# Nanobody mutations against a Methanobacterium SMI1 / KNR4 family protein

The target is an SMI1 / KNR4 family protein from Methanobacterium.

Target sequence: MKESYPDQFMVSYENKKKSYLFNLKWEDTHLVLKELSDDQPDMQENITPTASEWLDFWHRMDEIGIWDWYGEYIMTCSDACMEGDEWEIHILYGDVRIESYGANSYPSTFREFVKSLEELTGVVIEFIQED

Starting nanobody, numbered sequentially along the chain: QVQLVESGGGLVQAGDSLRLSCAASGLTISTYVMGWFRQAPGREREFVASISWAGRIEYGTDSVKGRFAISRDNAKNTMYLQMNSLKPEDTAVYYCAANDEWGFDREYDYWGQGTQVTVSS

Predicted starting complex, target first:
């Protein structure tokens, strides 16, 4: 039972060009999703993935090698960095953990991670890696 | 109830080092953006450094960058500020603060009482 749920789970993604912010946090028994956008009212939703959905998610995290991602993925640039995206991840699940963040740069499996989040939560994340 | 308690301040000479600590209770620092601020007499409170729940570090000005280092020990629920090559202009009350990024504002929600750092020339 406890092996299916994370101990700590936080994901943040901000696309400054689109004024889009996505936050996902595990609060004891459910995920709290918050989305901010200039064009729409702020949105907050509680999401309760099943134990099976969590176990599928962890299997995908192992497959993409998330636990071996670097702690930092930064592309230093003048204007693009100011208008690009930023992301932060903090996950503690049993004896594995990851703390990682980036700006305009990503691990090679980042798209698979985002897709896994969409499957876990049932919501579409407005992630744009292309320039 | 949330409590942030700074310690490690004192009177030192220019060029010395100090390490400030911020012990937290009632919140888990690894899930907050934790920050250091300082306020000299007659001046506005100024941002010194922060560390996010993902470990992202930011510093407030070029004058502290390279001399100060923020860090945390999640097991002890404590944040630190290592201050090297101290200058008289670093004299201030130093505050730790916590920001819950899950709110729609970016304001720090919790503040400590502060610890005095005095650097004599």
């Amino acid at each position: 039972m406890k092996e299916s749920y994370p101990d700590q789970f936080m994901v943040s993604y901000e696309n400054k060009k689109k004024s889009y912010l996505f936050n996902l946090k595990w609060e004891d028994t459910h995920l709290v999703l918050k989305e901010l956008s200039d064009d729409q009212p702020d949105m907050q939703e509680n999401i309760t993935p099943t134990a099976s959905e969590w176990l599928d998610f962890w299997h995908r995290m192992d497959e993409i090698g998330i636990w071996d991602w670097y702690g930092e993925y930064i592309m230093t640039c003048s204007d693009a960095c100011m208008e690009g995206d930023e992301w932060e991840i903090h996950i503690l699940y049993g004896d594995v953990r990851i703390e990682s963040y980036g700006a305009n740069s990503y691990p090679s499996t980042f798209r698979e991670f985002v897709k896994s989040l969409e499957e876990l939560t049932g919501v579409v994340i407005e992630f744009i890696q292309e320039d | 109830q949330v409590q942030l308690v700074e310690s490690g301040g004192g009177l030192v000479q220019a060029g010395d080092s100090l390490r400030l600590s911020c012990a937290a209770s009632g919140l888990t620092i690894s899930t907050y953006v934790m920050g250091w601020f300082r306020q000299a007499p007659g001046r506005e409170r100024e941002f010194v450094a922060s560390i996010s729940w993902a470990g992202r570090i930011e510093y407030g000005t070029d004058s502290v960058k390279g001399r100060f280092a923020i860090s945390r020990d999640n097991a002890k629920n404590t944040m630190y500020l290592q201050m090297n090559s101290l200058k008289p202009e670093d004299t201030a009350v130093y505050y730790c603060a916590a920001n819950d990024e899950w709110g729609f504002d970016r304001e720090y929600d919790y503040w400590g009482q502060g610890t005095q750092v005095t650097v004599s020339s």

All structures and outcomes here are computed predictions, and none has been confirmed by experiment.

## Round 1: W53M and F104N

The binder's W53, in CDR2, lies against target strand residues M10, V11, S12, E88, I89 and H90, while F104, in CDR3, contacts target L36. With both mutations, predicted affinity is lower, and the starting design remains the running best. The variant cannot be placed reliably, perhaps because two aromatic surfaces disappear together.

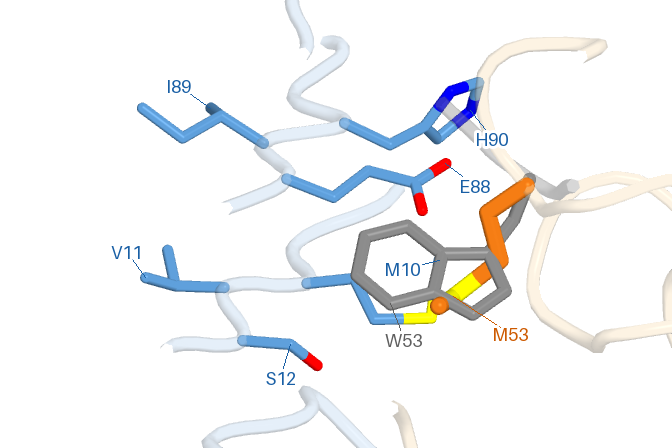
W53M beside target M10, E88 and H90, with the old side chain gray, the new one orange and target residues blue. Dashes in these pictures mark polar contacts in a single prediction; the description keeps to bonds found in a majority of the models.

## Round 2: W53F

Besides packing on those strands, W53 makes a backbone hydrogen bond to target H90. The phenylalanine variant is expected to be a much stronger binder and becomes the running best. F53 keeps that bond and contacts target M10, E88 and H90, while binder D100 gains a salt bridge to target K25. The smaller ring may seat more easily.

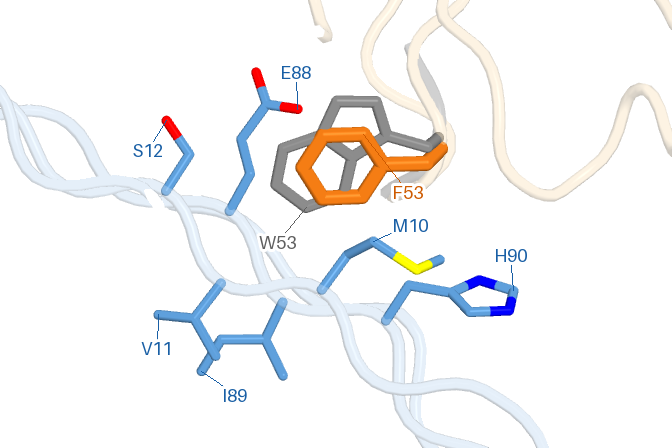
W53F with target M10, S12, E88 and H90.

## Round 3: T31D and F53W

T31, in CDR1, rests on target Q8 and M10, and F53 on M10, E88 and H90. Predicted affinity is far lower. No dependable pose emerges. Undoing the previous gain probably contributes, but the aspartate's share is unknown.

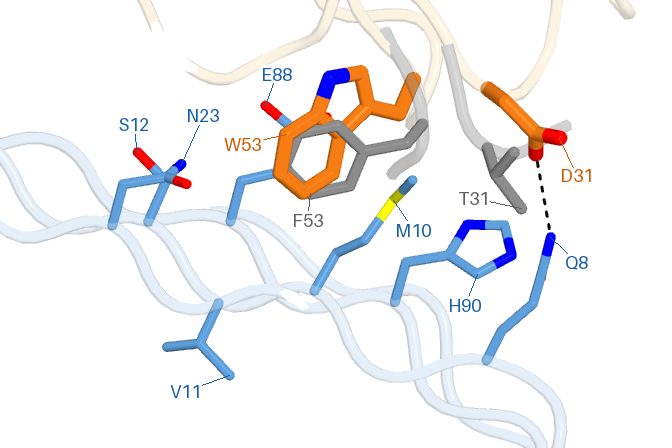
T31D and F53W with target Q8, M10 and H90.

## Round 4: I57L and E101N

I57, in CDR2, has no consistent target contact, whereas E101, in CDR3, forms a salt bridge with target K34. Predicted affinity is higher, and both mutations are carried forward. L57 likewise makes no lasting contact, and N101 hydrogen-bonds to K34. These contacts do not explain the gain.

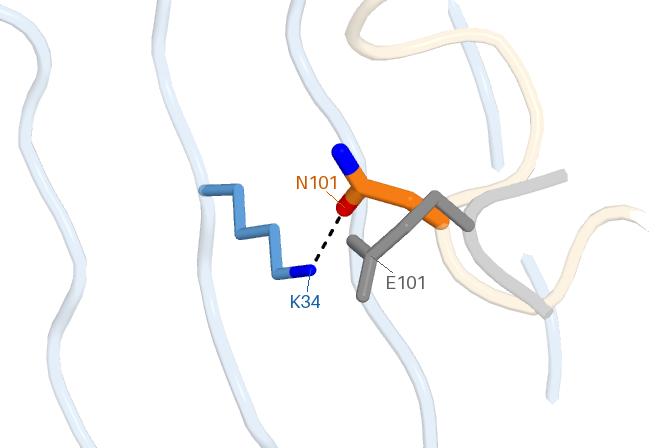
E101N with target K34.

## Round 5: S52P and G55L

In CDR2, S52 hydrogen-bonds to target E88, and G55 grazes target E99 and Y101. This variant is expected to be a much weaker binder, and its placement is uncertain. Proline removes the hydroxyl, and either mutation could distort the loop.

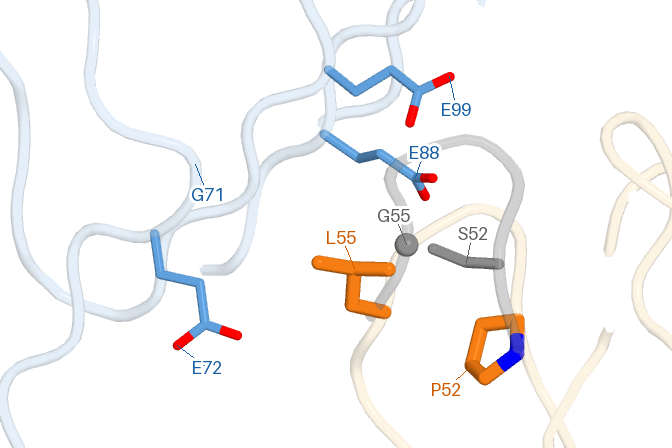
S52P and G55L with target E88 and E99.

## Round 6: F53W and F104L

F53 now covers target M10, S12, E88 and H90, and F104 meets target L21, K34 and L36. The pair gives far lower predicted affinity and no trustworthy pose. Tryptophan is again a suspect, though leucine may contribute.

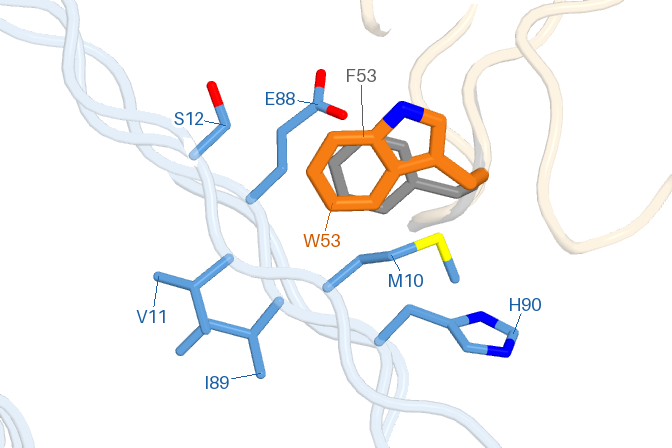
F53W with target M10, S12, E88 and H90.

## Round 7: N101D and W102Y

N101 hydrogen-bonds to target K34. Its neighbor W102 lies on target M10, N23, L24 and K25, with a backbone hydrogen bond to N23. Predicted affinity is essentially unchanged, so the running best stays. D101 forms a salt bridge with K34, Y102 retains only the backbone bond, and F104 gains target E35. Gains and losses may cancel.

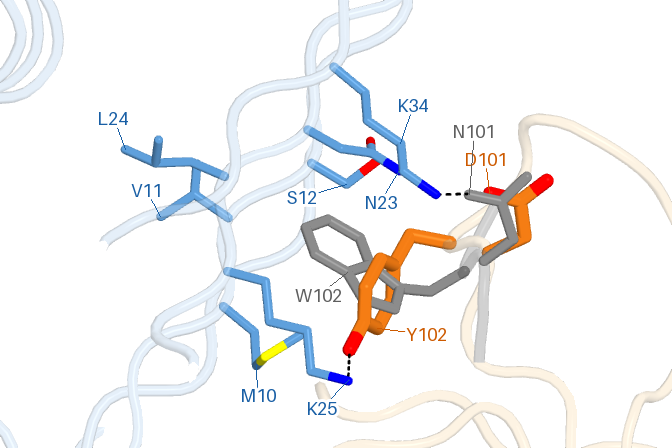
N101D and W102Y with target N23, K25 and K34.

## Round 8: F53W and A54D

F53 sits on target M10, S12, E88 and H90, and A54 against target E88 and Y101. A much weaker binder is expected, and the model finds no reliable arrangement. The larger ring may fit poorly, and aspartate could repel E88.

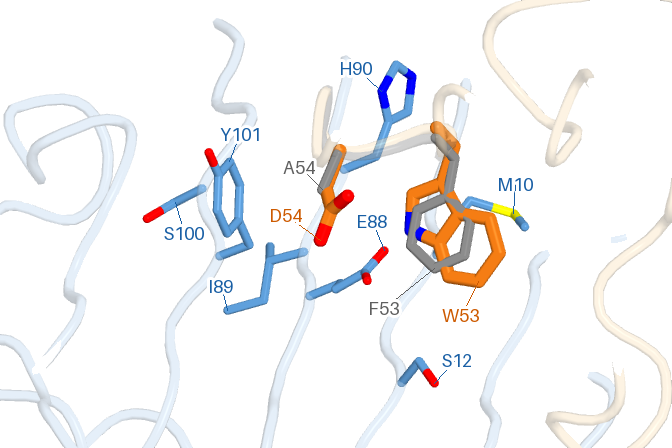
F53W and A54D, overlaid on the earlier pose, with target E88, H90 and Y101.

## Round 9: G55D

G55 only brushes target E99 and Y101. With aspartate here, predicted affinity is far lower and the pose is unresolved. The loop may need glycine's backbone freedom or small size, and a negative charge near E99 could add repulsion.

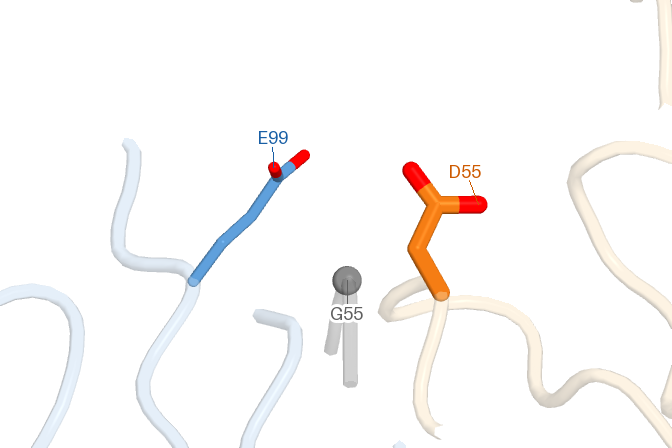
G55D with target E99.

## Round 10: T31E and G103N

T31 contacts target Q8 and M10, while G103, in CDR3, has no persistent partner. Predicted affinity is much higher, making this the running best. E31 hydrogen-bonds to Q8, packs against M10 and reaches target K25 for a salt bridge. N103 hydrogen-bonds to target S12 and N23. F53 also gains target V11 and I89, and F104 gains E35. The new polar pairings plausibly help, but neither mutation can be credited alone.

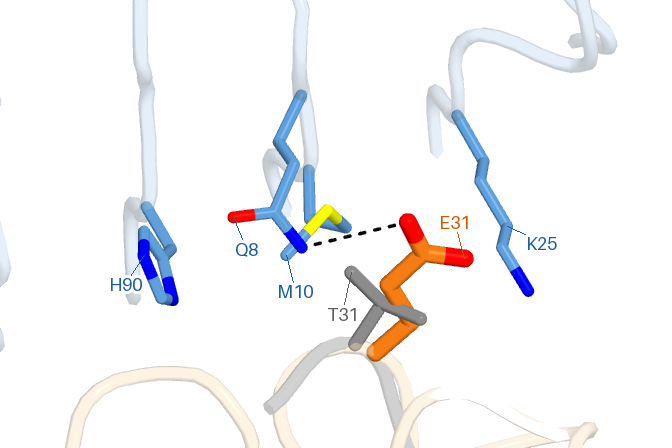
T31E with target Q8, M10 and K25.

## Round 11: F53W and F104L

F53 now spans target M10 to S12 and E88 to H90, and F104 touches target L21, N23, K34, E35 and L36. The variant is expected to be a far weaker binder. As in round 6, it has no credible pose, so the added polar contacts apparently cannot offset this pair.

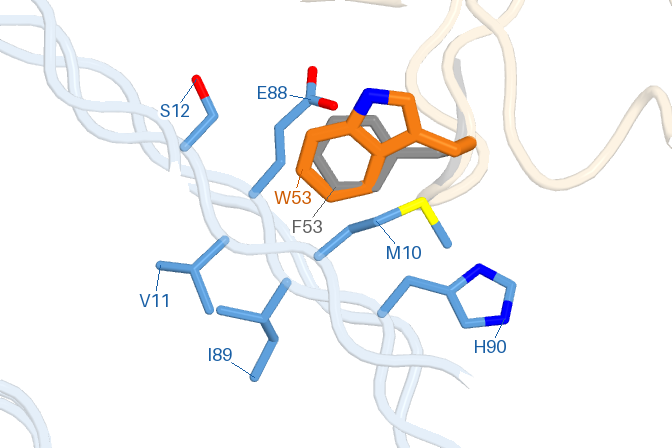
F53W with target M10, V11, I89 and H90.

## Round 12: W102T

W102 rests against target M10, S12, N23 and K25. Threonine leaves predicted affinity far lower. T102 contacts N23 and hydrogen-bonds to target K34, but binder N101 and N103 lose their bonds to K34 and S12, respectively. New contacts from binder S30 and F104 evidently do not compensate. An aromatic ring, which tyrosine preserved, may hold CDR3 in position.

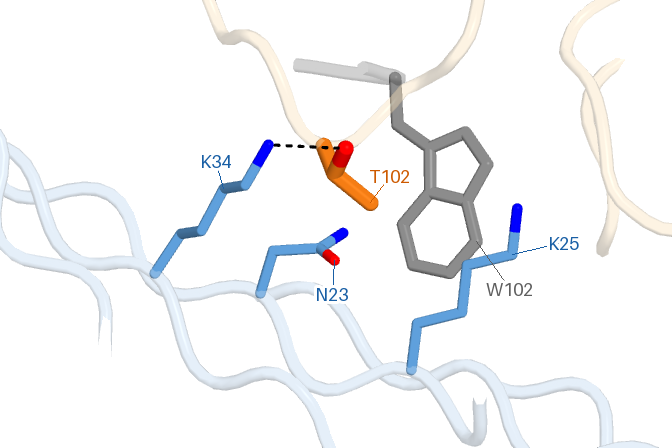
W102T with target N23, K25 and K34, the old binder overlaid on the new pose.

## Round 13: W102D and F104I

W102 covers target M10, S12, N23 and K25, and F104 the patch around target L21 and L36. A far weaker binder is expected. D102 sits near the like-charged target E88, I104 keeps L21, K34 and L36, and binder N103 loses its bond to N23. Repulsion and the missing ring at 102 are plausible causes, though isoleucine's effect is not isolated.

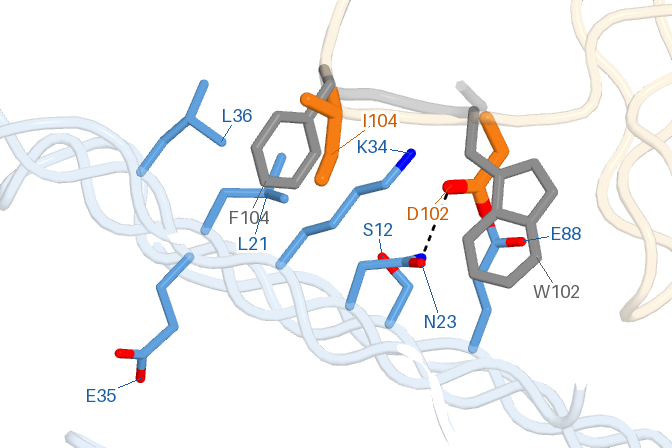
W102D and F104I with target L21, N23, L36 and E88.

## Round 14: F104V

F104 contacts target L21, N23, K34, E35 and L36. Predicted affinity is about the same, and the running best keeps phenylalanine. V104 touches only the two leucines, N103 gains a hydrogen bond to target E14, and F53 loses target V11. Modest hydrophobic contact may suffice here.

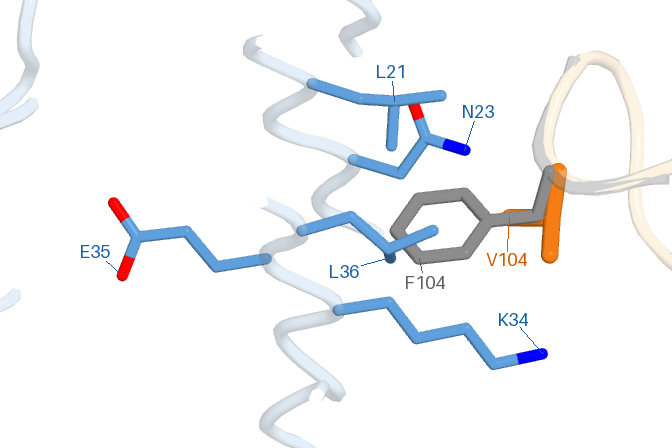
F104V with target L21, K34 and L36.

## Round 15: A54D

A54 nestles against target E88 and Y101. On its own, this mutation gives much lower predicted affinity, with no convincing pose. Crowding and repulsion from E88 are both possible.

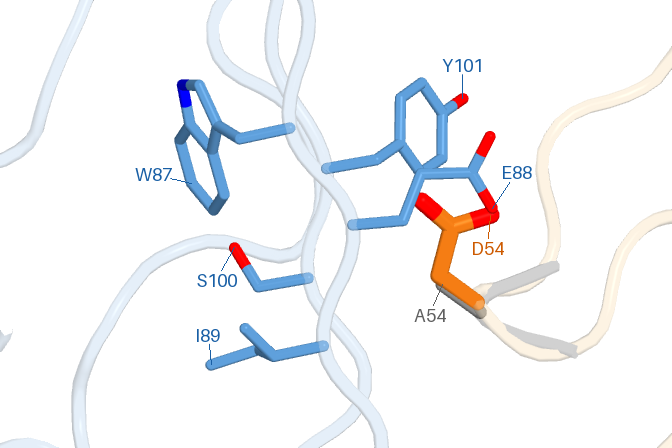
A54D, overlaid on the earlier pose, with target E88 and Y101.

## Round 16: S30F and Y32M

In CDR1, S30 hydrogen-bonds to target Q8, and Y32 has no regular target contact. The result is expected to be a much weaker binder. F30 lies on target Q8, M10 and H90, while M32 remains unengaged. Both binder hydrogen bonds to Q8 disappear, F53 and A54 each lose a contact, and CDR3 gains others. Either mutation may shift how the nanobody sits.

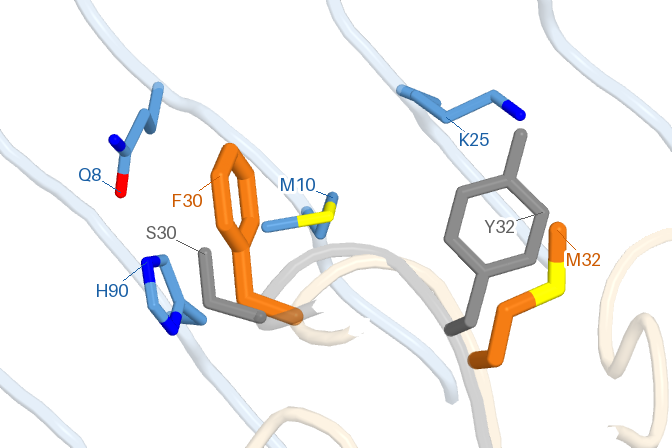
S30F and Y32M with target Q8, M10 and H90.

## Round 17: A54T

The methyl group of A54 meets target E88 and Y101. Predicted affinity is far lower with threonine, and no pose is well supported. Since threonine is uncharged, limited space better accounts for both this result and that of aspartate.

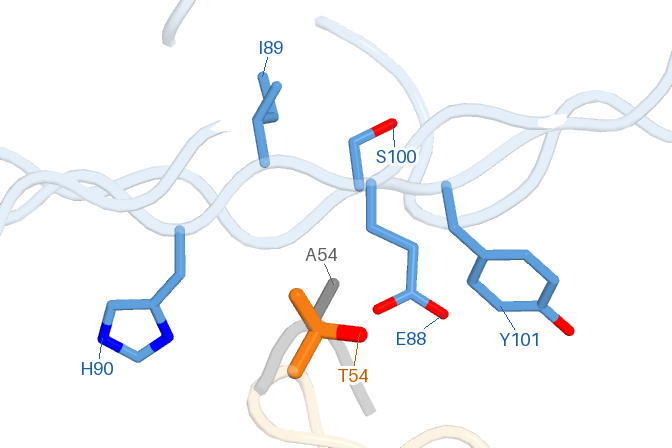
A54T with target E88, H90 and Y101.

## Round 18: A54F and R56M

A54 and R56 both contact target E88 and Y101, and R56 forms a salt bridge with target E86. The variant is expected to be a far weaker binder and lacks a reliable pose. Phenylalanine probably crowds the site, and methionine cannot make the salt bridge, but the effects are not separated.

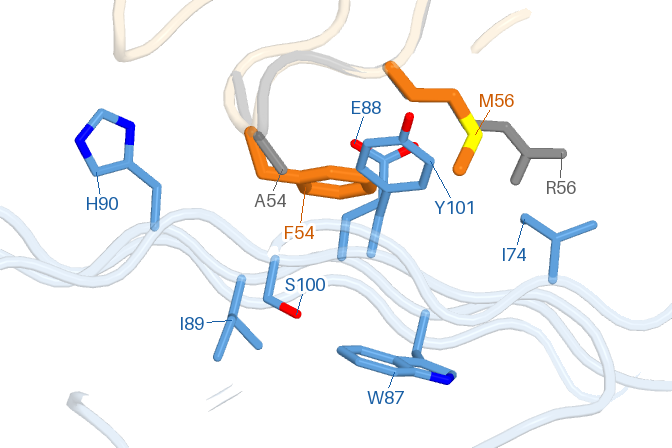
A54F and R56M, overlaid on the earlier pose, with target I74, E88 and Y101.

## Final design

The overall best is the round 10 design, carrying T31E, W53F, I57L, E101N and G103N. Its interface is modelled with confidence, and its predicted affinity is far higher than that of the starting nanobody.

Final sequence: QVQLVESGGGLVQAGDSLRLSCAASGLTISEYVMGWFRQAPGREREFVASISFAGRLEYGTDSVKGRFAISRDNAKNTMYLQMNSLKPEDTAVYYCAANDNWNFDREYDYWGQGTQVTVSS

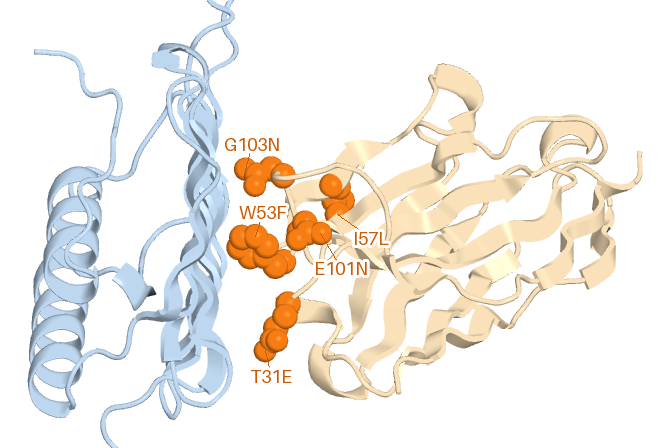
The final complex, with the target pale blue, the binder pale orange and side chains that differ from the start as orange spheres.

## What the target wants

The predictions favor aromatic side chains at two binder positions: phenylalanine rather than tryptophan at 53, over target M10, E88 and H90, and tryptophan at 102, near target N23 and K25. Tyrosine at 102 is tolerated alongside N101D. Position 104 accepts phenylalanine or valine against target L21 and L36.

Polar partners surround this core. Binder S30 and E31 engage target Q8, E31 also pairs with K25, N101 bonds to K34, and N103 bridges S12 and N23. Binder S52, R56 and framework R72 meet the target's acidic E88, E86 and E99, respectively, although their individual contributions are untested.

The predictions disfavor enlarging A54, replacing G55, removing the ring at 102, and placing negative charge near target E88 or E99.